The target is a response regulator receiver domain protein from Flavobacteriaceae.

Target sequence: MAKILIVDDDQTIGFMLKDILEFSGHEITVSQEPRKTKENILKNDIELILLDKLISGVDGTDVCMELKKDESVSQVPILMMSALHNVGEDCKAAGAVDFLSKPFDMETLTNKIDSILQEKESNS

Starting binder sequence: SKEKRRLFEFLLEAAIGILFVVLKKVERKGLDLERSLRRFRKFVRRLFRRHGFSEEEVEEAYRRIMSEKDARSYIRYLRAKFGR

This is the structural model for those sequences.
């Protein structure tokens, strides 16, 4: 069980992911406002972020870089998501722990989340 | 409508993927298969109802998910392996 923040401007995707991840036993916060990401992390004690690369004209890699420069939240792993081709290197350079291409298989998403959370526990 | 039908198929594929996650967890952790499937059915209903589908459409979705060939084979295997 983990507290996960989803930052994606597509309401259908956001609510679908919330339903699926809650079924898997996680606590989910959904945001469509990239500028409120830090606030949501702190308010909800977020342990993992699913961050879309393109959010209403905002580049998610910029959001990722800013979060990683902020000591209060930099420890929270970020899994970036995008429909764009060949952006995984850019996402990891911005500090994301991993990258997931859209459209993605829900089994793949679930496995990546479990892997990230397991790694976090092992390193603590 | 055409757009709503595309959403239905999209949710169906997502739910099939989650069914396999459920079945693999049942096998790995020795969970009660039938209880896990009942919980999964409730999830399917919630998923489709929240996206505007009727109870009739929920029942259609569930029938199609449970008719998926590989899932049926896996369930049959789990029932034989664990006596359920």

All structures here were modeled, so every effect on binding is a prediction rather than a measurement.

The first mutant combined I18W in the binder's first helix with R39L in its second, and computed binding went down. One edit added a bulky aromatic ring and the other removed a positive charge. Neither the starting design nor the mutant could be placed reliably on the target, so no contacts explained the difference, and the start remained the running best.

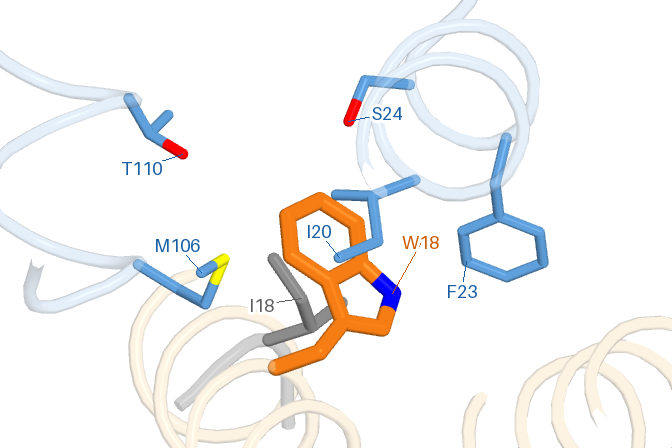
I18W is shown near target I20, F23 and M106, with the old side chain gray, the new one orange and the target's residues blue. Throughout, dashed lines are the polar contacts of just the one model drawn; the text counts only contacts that most of the models share.

F40V and L47K, both in helix 2, were disfavored by the calculation. They shrank an aromatic side chain and replaced a nonpolar one with a charged one. The binder's position stayed uncertain, leaving the cause open, and the pair was dropped.

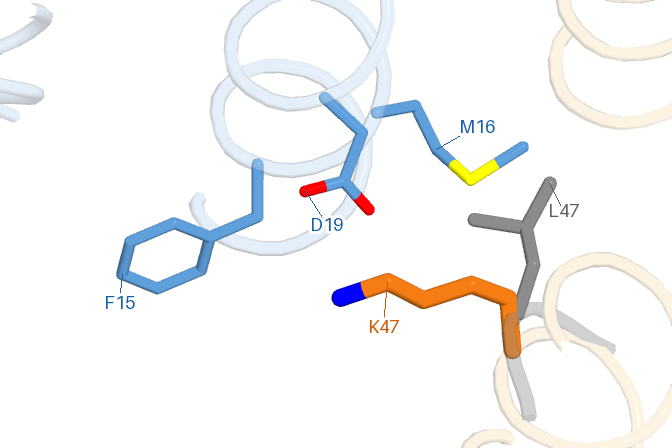
L47K is shown near target F15, M16 and D19, with the old binder laid onto the new pose.

With A14E, in helix 1, predicted affinity decreased. A methyl group gave way to a longer, negatively charged side chain, which is generally costly to bury. There was still no dependable model of the complex to show whether that was the reason.

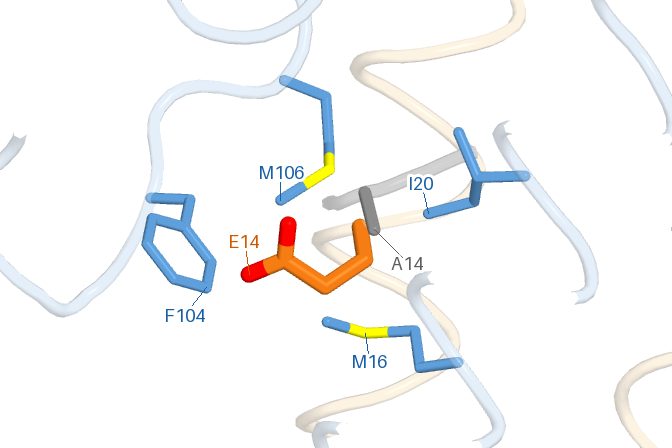
A14E is shown with target M16, I20, F104 and M106.

The mutant carrying F20Y and F43Y was predicted to be deleterious. Each edit added a hydroxyl to an aromatic ring, one in helix 1 and one in helix 2. No well-defined interface emerged to account for the result, and the starting design was kept.

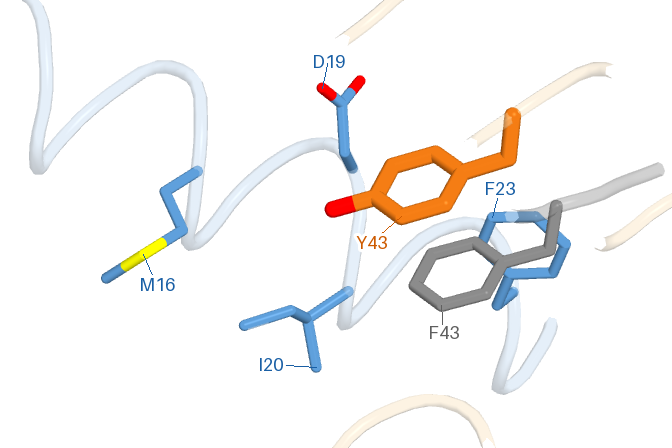
F43Y is shown with target M16, D19, I20 and F23.

Next came I18T with D70E, and computed binding went up. The binder now settled into a credible position, with T18 against the ring of target F23, while E70 in helix 4 made no consistent contact with the target. Threonine keeps the branched shape of isoleucine but is smaller, and may have let helix 1 approach more easily. That made I18T the likelier contributor, though the edits were not tested apart. This mutant became the running best.

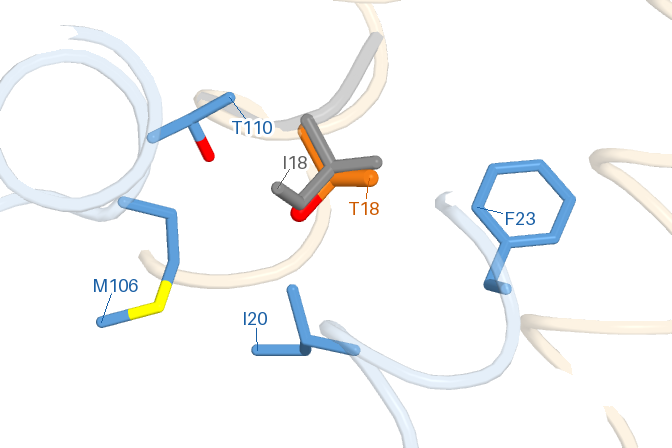
I18T is shown with target I20, F23, M106 and T110.

S36T and F43M, both in helix 2, increased predicted affinity. Binder S36 had made no lasting target contact, whereas T36 grazed target F23. The binder's F43 had lain against target D19, I20 and F23, and M43 kept only F23. Elsewhere, binder T18 reached target I20, R46 leaned on D19, and R50 met F15. Binder K24 lost its packing against target E107, and R46 lost a salt bridge to target E22. Trading a rigid ring for flexible methionine may have allowed the helices to settle better, but the gain belonged to the pair, and both edits were carried forward.

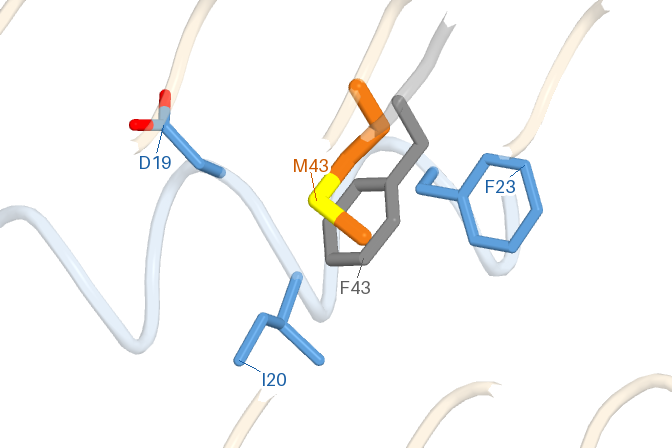
F43M is shown with target D19, I20 and F23.

When R39L was paired with R50Q, computed binding fell sharply. In the running best, binder R39 lay against target F23 and hydrogen-bonded to its backbone, while R50 rested on target F15 and D19 and formed a salt bridge with D19. Leucine has no side-chain hydrogen-bond donor, and glutamine has no charge. The mutant could no longer be placed with confidence, plausibly because it lost these polar anchors along helix 2.

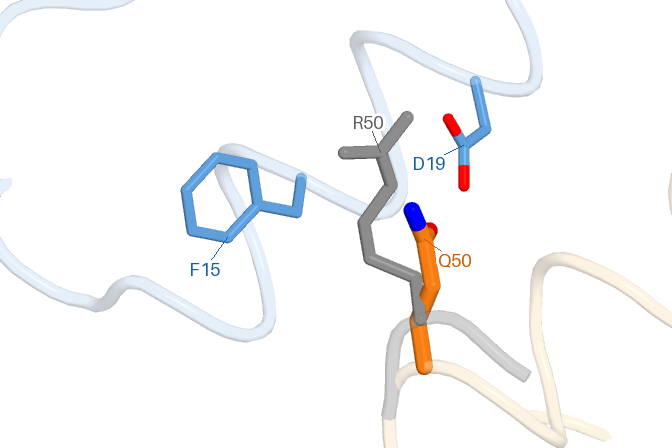
R50Q is shown with target F15 and D19.

R39M together with L47Y was strongly disfavored by the calculation. Here too the model lost a definite binding position. Methionine has much of arginine's length but could not supply the hydrogen bond to the backbone of target F23. Binder L47 had nestled against target M16, where a larger, more polar tyrosine may have fitted poorly. Either edit could have been responsible.

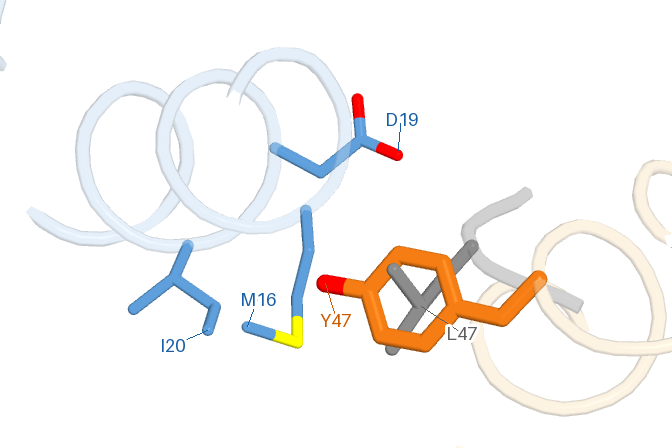
L47Y is shown with target M16, D19 and I20.

Predicted affinity decreased with R39Y and R46K. Binder Y39 only brushed target F23 and lacked the arginine's backbone hydrogen bond. K46 kept the contact with target D19 and added a salt bridge to target E22, and binder K24 regained its packing against target E107. Those additions suggested that the cost lay at position 39, in keeping with the other mutants that replaced this arginine, although each had a second edit. The running best was unchanged.

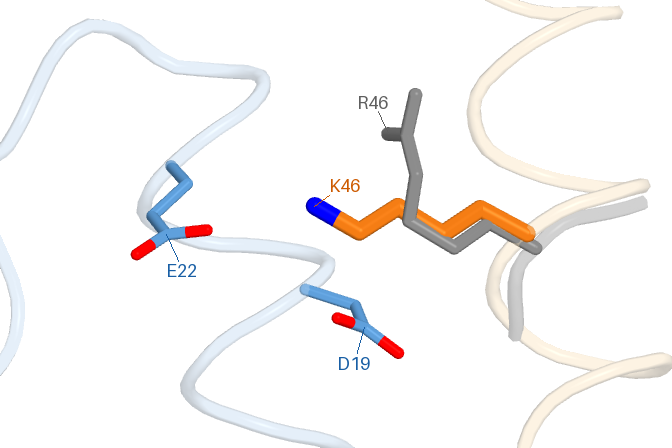
R46K is shown with target D19 and E22.

The combination of V21Y and R50A was predicted to be highly deleterious. Binder V21 had sat against target E107 and T110, and the mutant had no reliable placement. Tyrosine may have been too large for that spot, while alanine gave up both the salt bridge from R50 to target D19 and the long side chain that covered target F15. The two possible costs could not be separated.

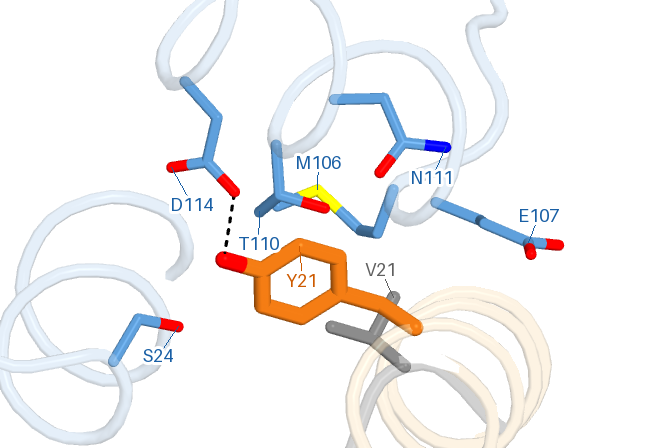
V21Y is shown with target S24, M106, E107, T110, N111 and D114.

For the neighboring helix 1 edits G17S and T18L, computed binding went down by a large margin. Binder G17 had only skimmed target M106 and E107, whereas S17 pressed against M106 and hydrogen-bonded to its backbone. L18 kept target I20 but exchanged F23 for M106. In helix 2, R46 traded packing for a salt bridge with target D19, and L47 came against that aspartate. The new contacts did not explain the loss. One inference is that this face of helix 1 needed small side chains, which would also fit the results with isoleucine and tryptophan at position 18.

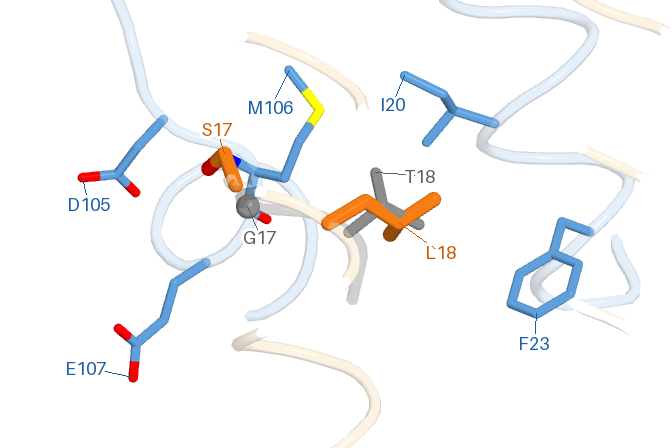
G17S and T18L are shown with target I20, F23, D105, M106 and E107.

V22L on its own greatly decreased predicted affinity. Binder V22, in helix 1, had been in contact with target F23, and with leucine the complex was no longer well defined. Both side chains are nonpolar, so size or shape was the likely problem, with the longer leucine crowding the target's ring.

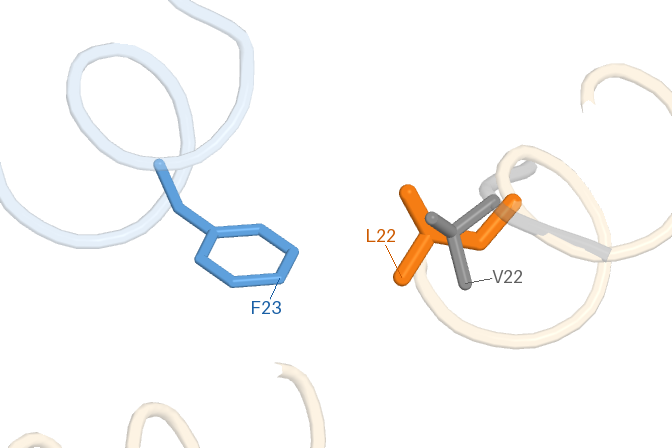
V22L is shown with target F23.

The single edit A14V was heavily disfavored by the calculation. Binder A14 had lightly touched target M16, I20 and M106, and valine made fuller contact with each. Binder R46 also gained salt bridges to target D19 and E22, but T18 lost its contact with target I20. The branched valine may have acted as a wedge, holding helix 1 off this nonpolar patch. Glutamate, also larger than alanine, had likewise been disfavored here.

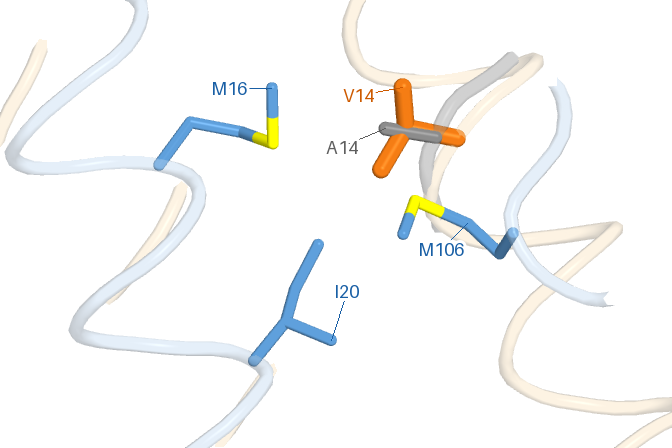
A14V is shown with target M16, I20 and M106.

With F10M and L11G, early in helix 1, computed binding dropped steeply. Binder F10 had covered target I13 and M16, but M10 reached only M16. L11 had also rested on target M16, and glycine made no persistent contact. Binder R46 again picked up salt bridges to target D19 and E22, which did not compensate. Lost nonpolar packing was a plausible cause, and glycine may also have loosened the helix.

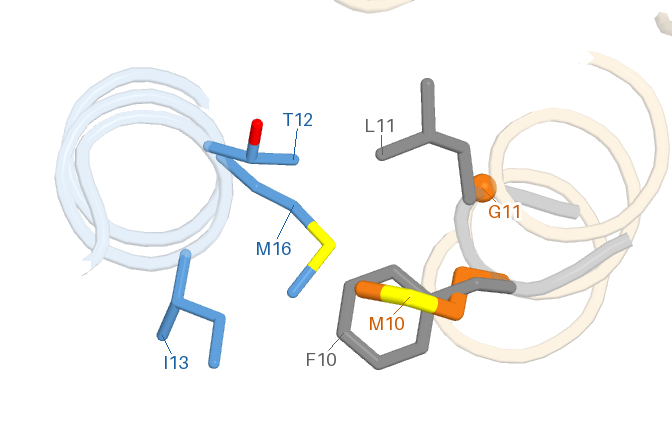
F10M and L11G are shown with target T12, I13 and M16.

F40V, now paired with H51R, produced a large decrease in predicted affinity. Valine at binder position 40 still touched target F23, though it offered less surface than phenylalanine. H51 had fitted against target T12 and F15, while R51 kept only F15. The compact histidine ring may have suited that site better than a long charged chain, but F40V had also been part of an earlier disfavored mutant and could have shared the cost.

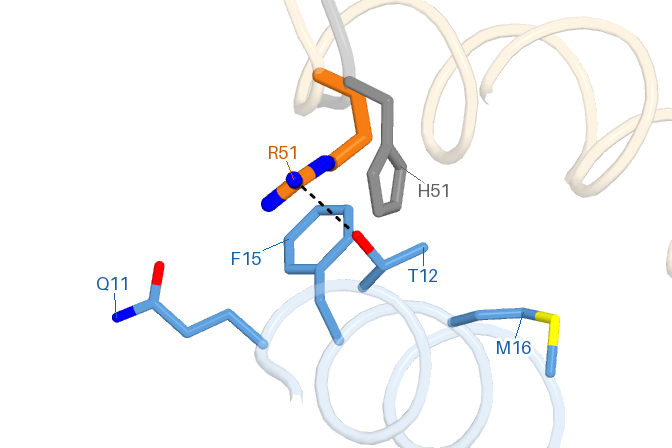
H51R is shown with target Q11, T12, F15 and M16.

K24P and F40M together were predicted to be deleterious. Binder K24 had formed a salt bridge with target E107, and proline had no stable contact. M40 stayed against target F23, as F40 had. Binder K25 gained a salt bridge to target D114, and M43 reached target D19. The lost lysine contact and proline's tendency to disrupt a helix could explain the decline, though a cost from F40M was not excluded.

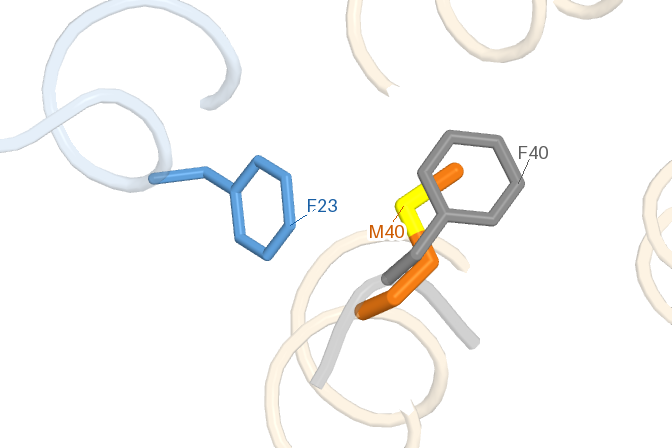
F40M is shown with target F23.

With V22A alone, computed binding went up substantially. Alanine kept the contact that valine had made with target F23, and binder R46 gained salt bridges to target D19 and E22. Those bridges had also appeared in strongly disfavored mutants, so they were unlikely to be the whole explanation. Alanine was favored over valine, and valine over leucine, suggesting that less bulk let the binder sit more comfortably against F23. Alanine also favors helix formation. This mutant became the running best.

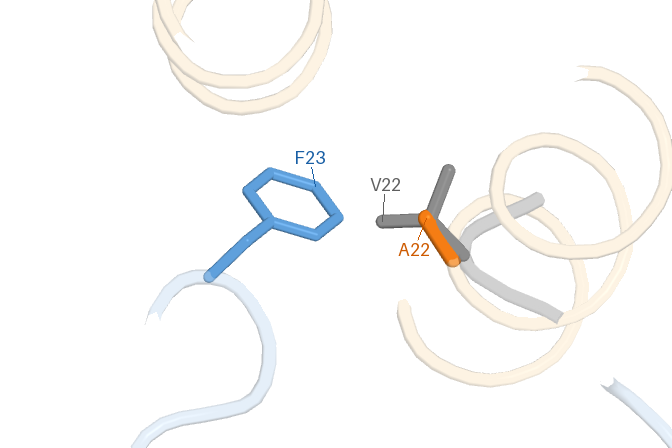
V22A is shown with target F23.

The best design overall carried I18T, V22A, S36T, F43M and D70E. Its predicted affinity was much higher than that of the start, and its interface was modeled with confidence.

Final binder sequence: SKEKRRLFEFLLEAAIGTLFVALKKVERKGLDLERTLRRFRKMVRRLFRRHGFSEEEVEEAYRRIMSEKEARSYIRYLRAKFGR

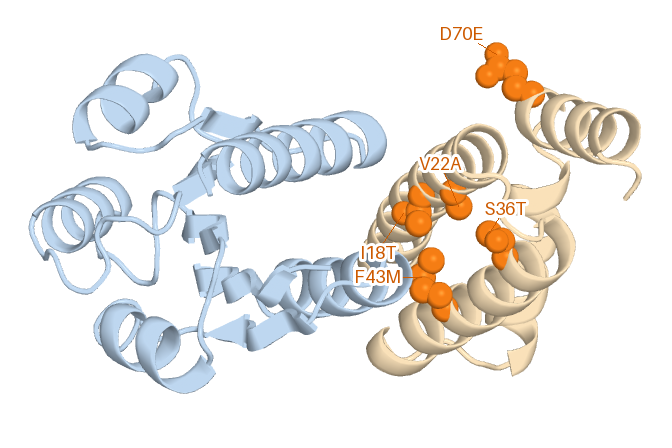
The whole final complex is shown with the target pale blue, the binder pale orange and the side chains that differ from the start as orange spheres.

For this target, the predictions favor a binder that lays two helices over the nonpolar patch formed by target M16, I20, F23 and M106. Helix 1 should keep small side chains where it comes closest: alanine at 14 against target M106, glycine at 17, threonine at 18 against I20 and F23, and alanine at 22 against F23. Single edits support this most directly at binder positions 14 and 22. Larger nonpolar residues suit the surrounding positions, with binder F10, L11 and L47 around target M16, F40 and M43 against target F23, and V21 beside target E107 and T110.

At the edges, the calculation favors positive side chains facing the target's acidic ones: binder K24 with target E107, R46 with D19 and E22, and R50 with D19. Binder R39 and H51 combine packing with hydrogen bonds to the target backbone, at F23 and T12 respectively. The changes to avoid are added bulk at binder positions 14, 17, 18, 21 and 22, glycine or proline substitutions in helix 1, and loss of R39 or R50, although most of these were seen only in paired edits. Extra contacts or salt bridges alone were not enough to raise predicted affinity.